Interviewer: The target is an IS110 family transposase from Alphaproteobacteria, possibly just one domain of it: MGEHISFVGLDVHKATIAVCVAEAGRDGEVRFVGEIPNDPVALDRLAARLGRGGRALRFVYEAGPCGYGVYRHLRSRGHECVVVART

The starting antibody Fv, with its heavy chain (HC) and light chain (LC) each numbered sequentially, is: VH: EVQLVESGGGLVQPGGSLRLSCAASGFTFSNYGMHWVRQAPGKGLEWVAYIYASSGTTSYADSVKGRFTISADTSKNTAYLQMNSLRAEDTAVYYCARDGIFEFGGLPGVRGGYFAYWGQGTLVTVSS VL: DIQMTQSPSSLSASVGDRVTITCRASQSDLSWLAWYQQKPGKAPKLLIYSHNKLQSGVPSRFSGSRSGTDFTLTISSLQPEDFATYYCQQYFDYDGTFGQGTKVEIK

Predicted complex (target, then binder):
């Protein structure tokens, strides 16, 4: 059985992070999850909640003024995370 | 034009069962989440259940888990709420509602958990 | 669980008044919020989503704002048809939590 993957889009701002999830697969929905504080504890709680049921998470966000703090934290917890260039 | 029409409400004894229907029109049913929200007499609003018909994903409020089942028939553009083991505290007007779609991060078609359209409601009374 | 505290529970105001209604989230984390209007015997009607975005067809006298965990619905100039109960709804993922409502009465 293949791994079930959820793509977690982050819109990172100084104080807050907006969160969207796209489920892998043809019939997967794209949904807004919520907005969390931009801090490591909130990121860990988000990852725990979204990862329930054995889902693999792939985090993605666009590079911006806030830098790589979110990336470094998620990677330190063993999560896949990609920071994409602005186009 | 978006329309939602609930039916199937009525009087039922405690421990009984009832099935509510929500007939939808004016939109592509499978593209949206469908919700049930209830309002006890003189009280506020309480979210009950959710279904996204394309994936079959469902979610329930803790107060109804194990007793209520939401389902959908995309060929009929209809959502259903099967209510079992009914209790007096389940007495309420039951509304069906469709969630919203908006753009997020340049991606169209993102669903939000707010309720853009509502039906007229159907009354469920659970009483001896 | 996130809880919403809505205040006031009721208020009286005159036509033309500026009215504000507040919802406070129980946690500092920030879910998006919607505002609804409900008239007696009718279904709720969406006014505001994403805490500050006006739903199509809703008069521009309605607006929403946010400061930290406090969310505010403002009616800039109250009209006779605005007599109703107003609910906030915080949503996170699939489900949401409603405030207890604010009844607005016209003096």
């Amino acid at each position: 059985m293949g791994e079930h993957i959820s793509f977690v889009g982050l819109d990172v701002h100084k104080a807050t992070i907006a969160v969207c999830v796209a489920e892998a697969g043809r019939d997967g929905e794209v949904r807004f999850v919520g907005e969390i504080p931009n801090d490591p504890v909130a990121l860990d709680r988000l990852a725990a909640r979204l990862g329930r049921g054995g889902r693999a998470l792939r985090f993605v966000y666009e590079a911006g003024p806030c830098g790589y703090g979110v990336y470094r934290h998620l990677r330190s917890r063993g999560h896949e995370c990609v920071v994409v260039a602005r186009t | 034009e978006v329309q939602l029409v609930e039916s199937g409400g009525g009087l039922v004894q405690p421990g009984g069962s009832l099935r509510l229907s929500c007939a939808a029109s004016g939109f592509t049913f499978s593209n949206y989440g469908m919700h049930w929200v209830r309002q006890a007499p003189g009280k506020g609003l309480e979210w009950v259940a959710y279904i996204y018909a394309s994936s079959g994903t469902t979610s329930y409020a803790d107060s109804v888990k194990g007793r209520f089942t939401i389902s959908a028939d995309t060929s009929k553009n209809t959502a259903y709420l099967q209510m079992n083991s009914l209790r007096a505290e389940d007495t309420a007007v039951y509304y069906c509602a469709r969630d919203g779609i908006f753009e997020f991060g340049g991606l169209p078609g993102v669903r939000g958990g707010y309720f853009a359209y509502w039906g007229q409601g159907t009354l469920v009374t659970v009483s001896s | 669980d996130i809880q919403m505290t809505q205040s006031p529970s009721s208020l009286s105001a005159s036509v033309g008044d500026r009215v504000t209604i507040t919802c406070r989230a129980s946690q500092s984390d920030l879910s998006w919020l919607a505002w609804y209007q409900q008239k007696p015997g009718k279904a709720p009607k969406l006014l505001i989503y994403s805490h500050n975005k006006l739903q199509s067809g809703v008069p521009s006298r309605f607006s929403g704002s946010r400061s930290g965990t406090d969310f505010t619905l403002t009616i800039s100039s109250l009209q006779p048809e605005d007599f109703a109960t107003y609910y906030c709804q915080q949503y996170f993922d699939y489900d949401g939590t409603f405030g207890q409502g604010t009844k607005v009465e016209i003096k």

Designer: All structures and binding effects here are computed rather than measured, and they could be mistaken.

Interviewer: Is the HC Tyr52→Arg/LC Asp93→Val variant predicted to strengthen or weaken binding?

Designer: Predicted to weaken it. Neither design has a reliable pose, so contacts cannot say why. The starting design remains the running best.

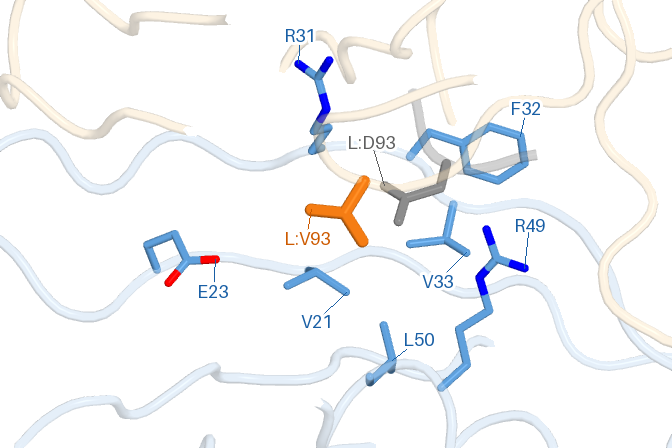
LC Asp93→Val near target Arg31, Phe32 and Val33, with the old side chain gray, the new one orange and target residues blue. These views use one predicted model apiece and draw its polar contacts as dashes; the text follows the consensus of the predictions, so the two can differ.

Interviewer: Would you expect HC Arg111→Thr to destabilise the complex?

Designer: No, it is likely stabilised, and this becomes the running best. A credible pose emerges, with Thr111 in CDR-H3 hydrogen-bonding to target Glu29 and pairing backbones with target Val30 and Phe32. A short, β-branched side chain may favor this strand-like pairing.

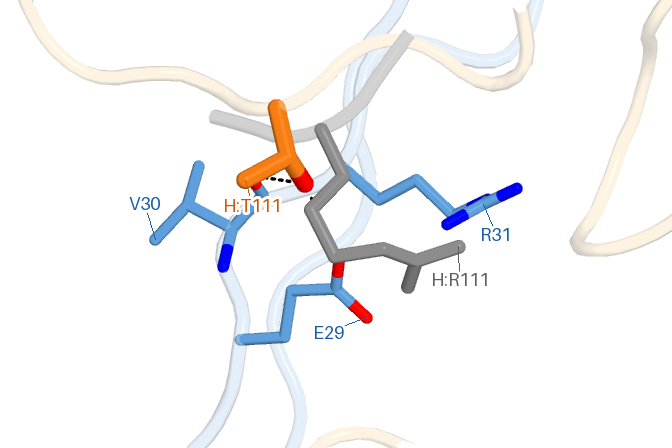
HC Arg111→Thr with target Glu29, Val30 and Arg31.

Interviewer: Is HC Ser54→Arg/HC Phe102→Tyr/HC Gly106→Ser/LC Leu30→Phe enhancing, neutral or detrimental?

Designer: Enhancing, by prediction, so all four carry forward. Arg54 rests against target Asp27, which serine only grazed. Tyr102 keeps the packing on target Phe32 and adds a hydrogen bond to target Glu35. LC Phe30 stays on target Ile36 and trades target Arg49 for Leu46. Ser106 makes no steady contact, while HC Ser55 and Thr57 gain hydrogen bonds to target Glu23. The credit cannot be divided.

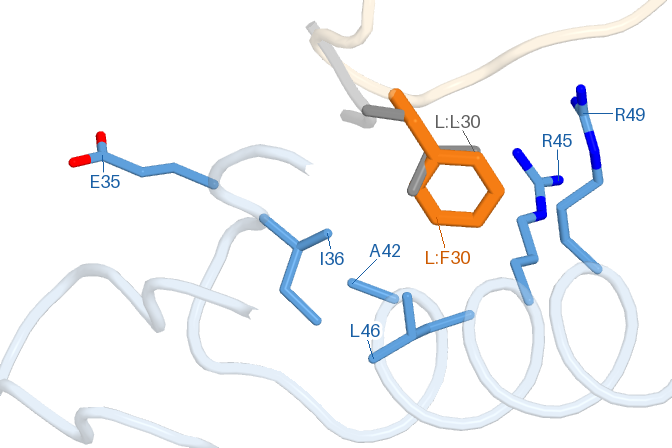
LC Leu30→Phe with target Ile36, Leu46 and Arg49.

Interviewer: Up, down or flat: binding after LC Tyr94→Leu?

Designer: Sharply down in the prediction, so tyrosine stays. This CDR-L3 residue only brushes target Arg31, yet with leucine the pose becomes uncertain. So light a contact hardly explains the loss.

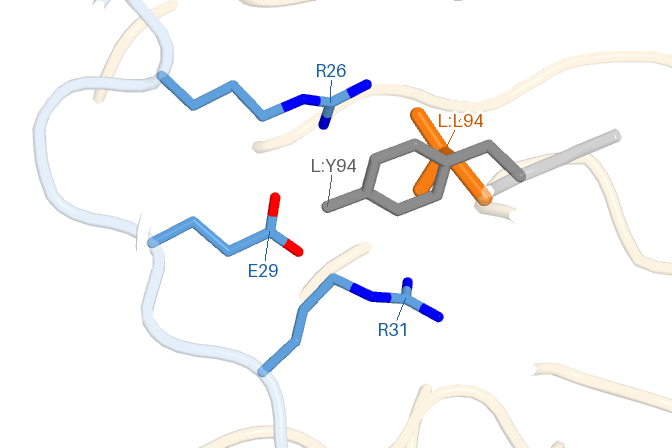
LC Tyr94→Leu with target Arg26, Glu29 and Arg31.

Interviewer: Any binding benefit from HC Thr57→His?

Designer: No predicted benefit or harm, so threonine stays. Both hydrogen-bond from CDR-H2 to target Glu23, and histidine's extra packing there seems to add little.

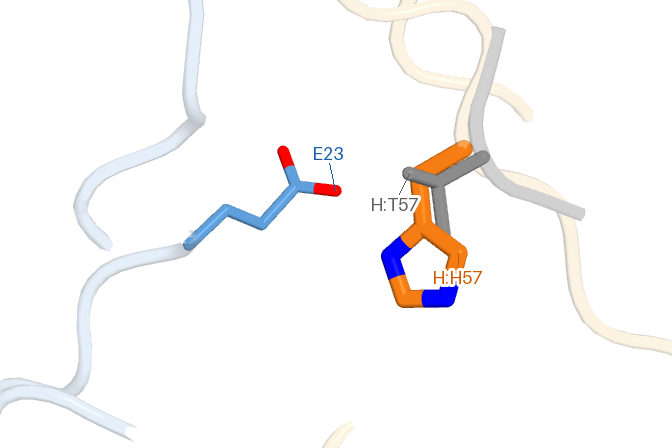
HC Thr57→His with target Glu23.

Interviewer: True or false: HC Gly33→Ser/LC Trp32→Pro would boost affinity.

Designer: True, predicted affinity rises, giving a new running best. Pro32 in CDR-L1 keeps tryptophan's contacts with target Val33 and Gly34 and adds target Phe32, perhaps because its compact ring fits closer to the strand. Ser33, like glycine, only skims target Evaluated-edge residue Glu29. Neither substitution is isolated.

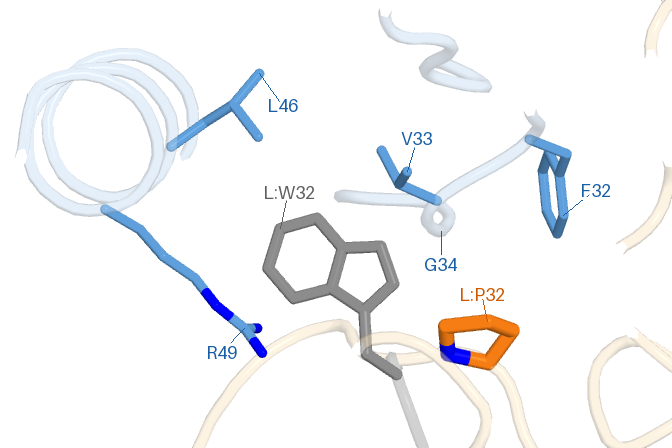
LC Trp32→Pro with target Phe32, Val33 and Gly34.

Interviewer: Should HC Gly109→Ala strengthen or weaken binding?

Designer: It is predicted to weaken it, so glycine stays. Both residues scarcely reach target Val30. CDR-H3 may need glycine's backbone freedom here.

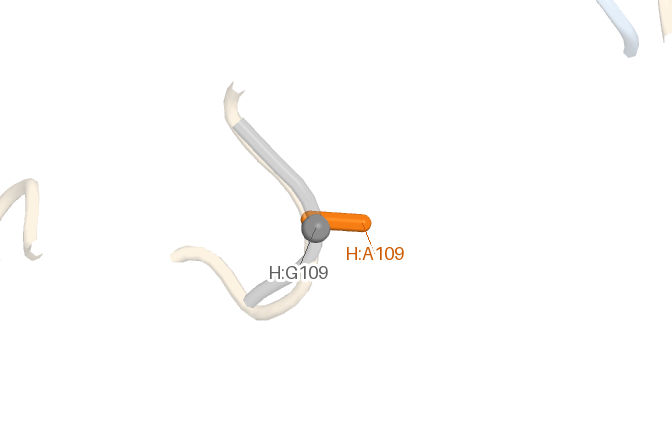
HC Gly109→Ala, with no target residue close enough to draw.

Interviewer: Would HC Tyr52→His/HC Phe104→Tyr destabilise the complex?

Designer: Yes, likely severely, and the pair is dropped. Phe104 in CDR-H3 lies across target Gly9, Leu10, Asp11, Ala18, Val19 and Cys20, whereas tyrosine keeps only Asp11 and Ala18. HC Gly105 also loses its backbone hydrogen bond to target Asp11. The hydroxyl may not suit this largely nonpolar patch, though His52, which loses target Gly28, could share the blame.

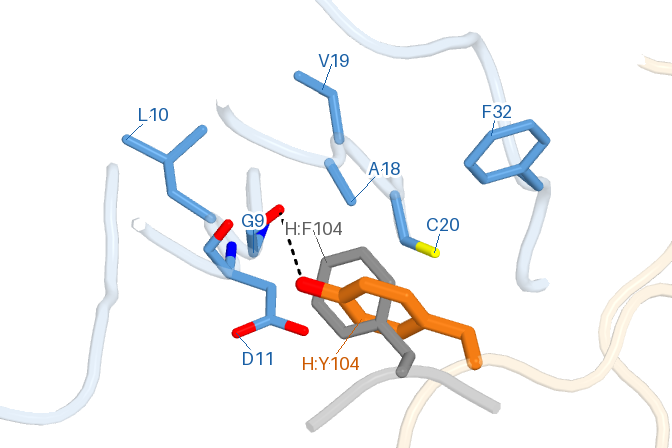
HC Phe104→Tyr with target Gly9 to Asp11 and Ala18 to Cys20.

Interviewer: How would you classify HC Phe29→Leu/LC Gly96→Leu?

Designer: As enhancing in the model, and it becomes the running best. Neither position touches the target steadily, so the effect is presumably indirect. HC Ser33 gains a hydrogen bond to target Glu29, LC Lys53 a salt bridge to target Glu35, and LC Tyr91 packing on target Arg31, while LC Pro32 and Phe92 shed some packing.

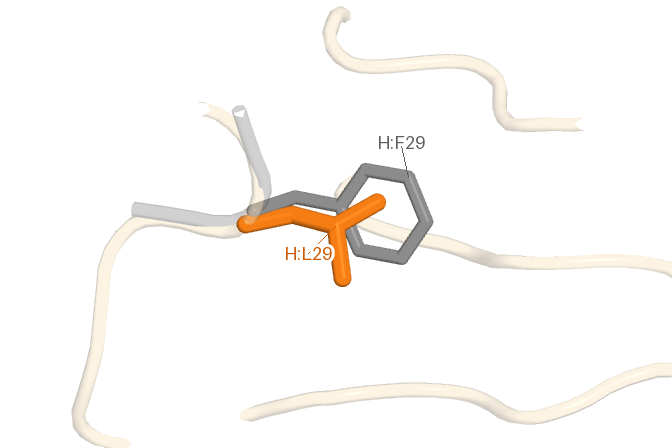
HC Phe29→Leu, with no target residue within drawing range.

Interviewer: Which way does binding go after HC Tyr52→Ser/HC Leu107→Tyr/LC Phe30→Leu/LC Phe92→Leu?

Designer: Far down, as computed, so none is kept. Ser52 replaces packing on target Glu29 with a hydrogen bond, but HC Tyr50 loses its own bond there. Tyr107 has no steady contact, LC Leu30 trades target Ile36 for Gly34, and LC Leu92 loosens from target Arg49. Losing several aromatic surfaces together may be the cost.

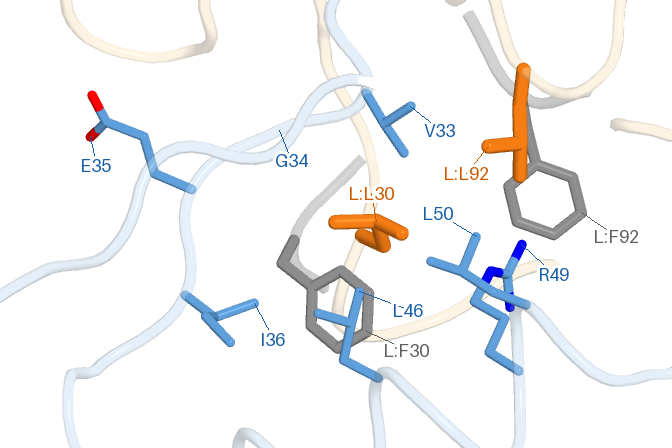
LC Phe30→Leu/LC Phe92→Leu with target Ile36, Leu46 and Arg49.

Interviewer: Does LC Pro32→Leu bring any benefit?

Designer: None. It is a large predicted liability, so proline stays. Leucine still touches target Phe32 but trades Val33 for Gly34, while LC Ser50 comes off target Phe32 and LC Tyr91 off target Arg31. With the earlier tryptophan in mind, this suggests the site prefers a small, rigid residue.

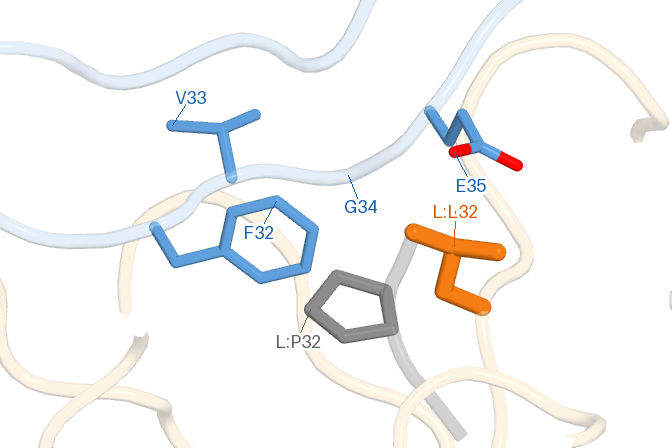
LC Pro32→Leu with target Phe32 to Glu35.

Interviewer: True or false: HC Tyr32→Ser would raise affinity.

Designer: False; predicted affinity stays about level, and tyrosine is retained. This CDR-H1 position has no steady target contact either way. HC Arg54 gains a salt bridge to target Asp27, without evident benefit.

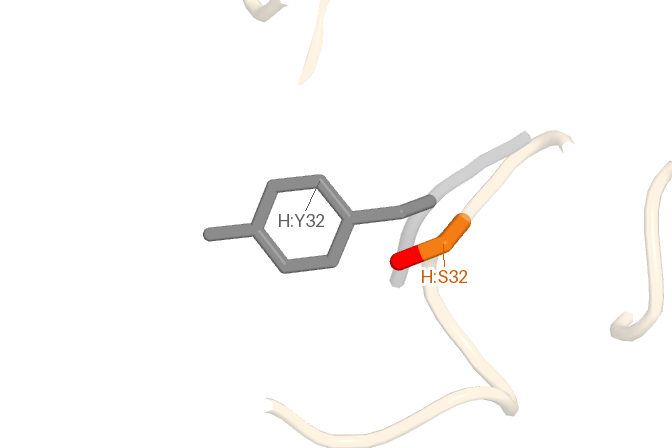
HC Tyr32→Ser, with no target residue near enough to show.

Interviewer: Stronger or weaker with HC Ser55→Asn/HC Leu107→Phe/LC Phe30→Gln/LC Ser31→Pro?

Designer: Predicted to be much weaker, so the running best stands. Gln30 gives up the packing on target Ile36, Leu46 and Arg49, and Pro31 lacks the hydroxyl that serine offered Arg49. CDR-L1 thus loses its hold on the target helix, a plausible cause. Meanwhile, Asn55 leaves target Glu23 for the backbone of Asp27, and Phe107 finds no steady contact.

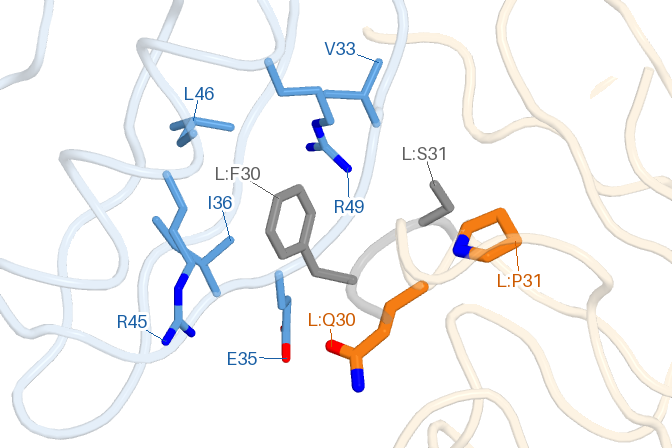
LC Phe30→Gln/LC Ser31→Pro with target Ile36, Leu46 and Arg49.

Interviewer: Would you expect HC Gly109→Pro/HC Gly112→Ser to destabilise the complex?

Designer: Yes, it is likely destabilised, and both glycines stay. The two positions still just graze target Val30 and Phe32, but HC Thr111 between them loses a hydrogen bond to Val30's backbone. Restricting the loop may disturb its strand pairing.

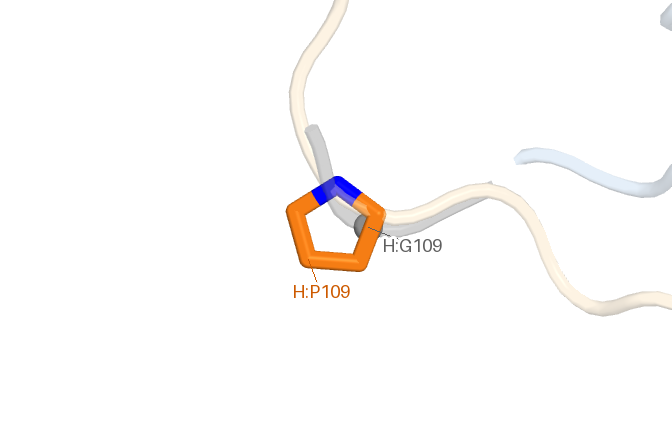
HC Gly109→Pro, with no target residue close enough to draw.

Interviewer: Enhancing, neutral or detrimental: HC Ser33→Asp/HC Tyr52→Leu/HC Gly112→Ile/LC Ser28→Asp?

Designer: Strongly detrimental, by prediction, and it is discarded. No dependable pose remains. Ser33 and Tyr52 both engaged target Glu29, which aspartate could repel, and isoleucine may crowd CDR-H3. LC Ser28 had no steady contact to lose. No single cause can be identified.

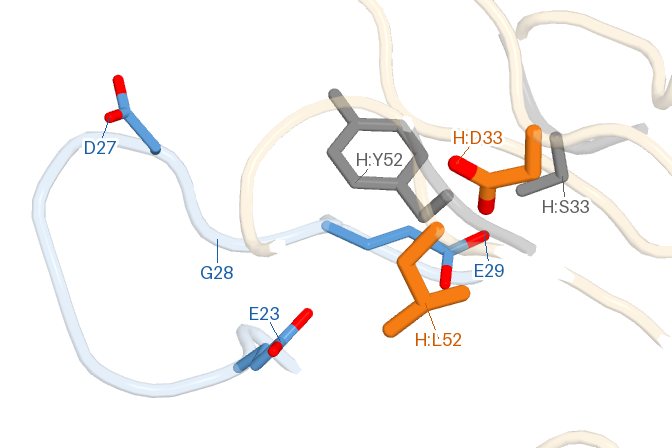
HC Tyr52→Leu/HC Ser33→Asp laid onto the earlier pose, with target Glu23, Asp27, Gly28 and Glu29.

Interviewer: Up, down or flat after HC Ser55→Ala/HC Tyr102→Pro/HC Val110→Asn/LC Phe30→Ile?

Designer: Predicted binding falls steeply, so nothing carries forward. The model cannot place this variant with confidence. It removes the hydroxyls that bonded to target Glu23 and Glu35, makes polar a valine lying along target Val30 to Phe32, and takes away the ring against target Ile36 and Leu46. Any of these could matter.

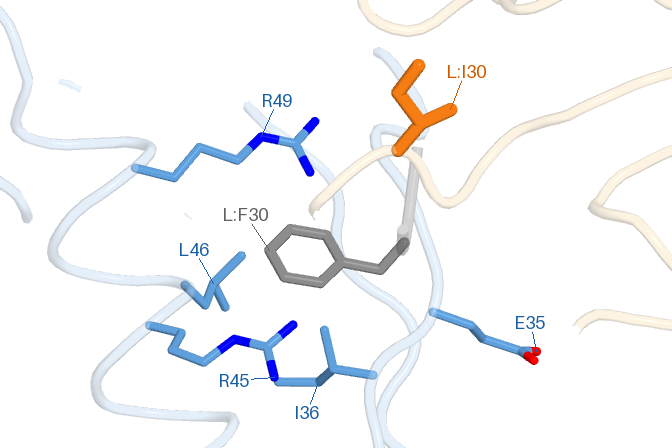
LC Phe30→Ile laid onto the earlier pose, with target Ile36, Leu46 and Arg49.

Interviewer: Any benefit from LC Ser50→Asp?

Designer: None; it is a predicted liability, so serine stays. Aspartate in CDR-L2 still touches target Phe32, but its charge sits near target Glu35, where repulsion is likely. LC Tyr91 also loses its packing on target Arg31.

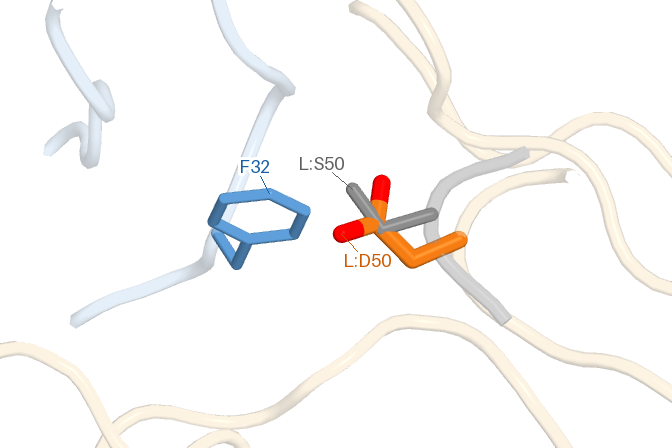
LC Ser50→Asp with target Phe32.

Interviewer: True or false: HC Val110→Thr/HC Gly112→Val would boost affinity.

Designer: False; predicted affinity drops greatly, and neither is kept. Thr110 preserves the packing along target Val30 to Phe32, and Val112, like glycine, only skims target Phe32. However, HC Tyr102 loses its hydrogen bond to target Glu35, HC Gly105 its bond to target Asp11, and LC Ser50 its packing on target Phe32. Added polarity or bulk may shift the loop.

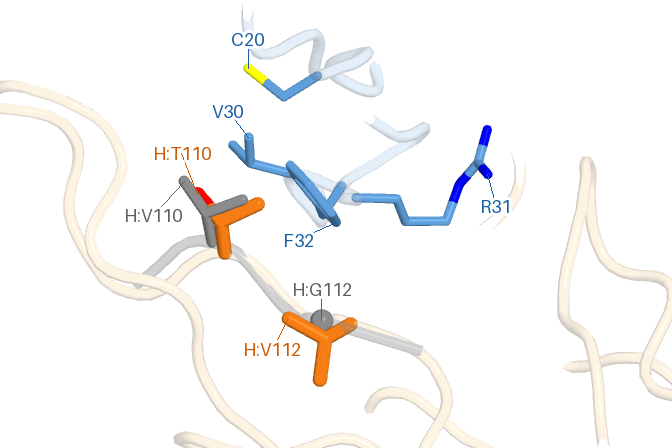
HC Val110→Thr/HC Gly112→Val with target Cys20, Val30, Arg31 and Phe32.

Interviewer: Which design is best overall?

Designer: The one completed by HC Phe29→Leu/LC Gly96→Leu, which also carries HC Gly33→Ser/Ser54→Arg/Phe102→Tyr/Gly106→Ser/Arg111→Thr and LC Leu30→Phe/Trp32→Pro. It is predicted to bind far better than the start, with moderate confidence in the interface. Its sequence is: VH: EVQLVESGGGLVQPGGSLRLSCAASGFTLSNYSMHWVRQAPGKGLEWVAYIYARSGTTSYADSVKGRFTISADTSKNTAYLQMNSLRAEDTAVYYCARDGIYEFGSLPGVTGGYFAYWGQGTLVTVSS VL: DIQMTQSPSSLSASVGDRVTITCRASQSDFSPLAWYQQKPGKAPKLLIYSHNKLQSGVPSRFSGSRSGTDFTLTISSLQPEDFATYYCQQYFDYDLTFGQGTKVEIK

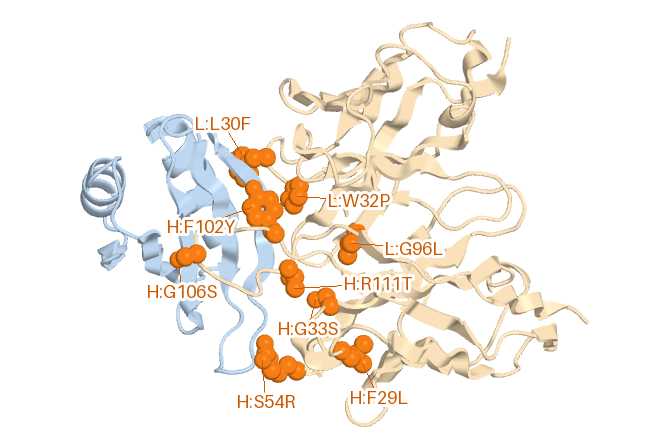
The final complex, with the target pale blue, the binder pale orange and side chains that differ from the start as orange spheres.

Interviewer: What does this target want from a binder?

Designer: The predictions favor a CDR-H3 that pairs with the target's Val30 to Phe32 strand, using HC Thr111 and nonpolar Val110, with glycines at 109 and 112. HC Phe104 covers the patch around target Ala18 to Cys20, and HC Tyr102 combines packing on target Phe32 with a bond to Glu35.

They also favor hydroxyls facing the target's acids: HC Ser33 and Tyr50 at Glu29, HC Ser55 and Thr57 at Glu23, and HC Ser106 at Glu62. HC Tyr52 packs against target Glu29, and LC Lys53 complements target Glu35.

Elsewhere on the light chain, they favor aromatic Phe30 and Phe92 against the target helix, Ser31 bonding to target Arg49, compact Pro32 on the strand, and Tyr91 and Tyr94 at target Arg31.

They argue against negative charge near target Glu35 and possibly Glu29, replacing those CDR-H3 glycines, and giving up interface aromatics, although many of these preferences rest on substitutions made together.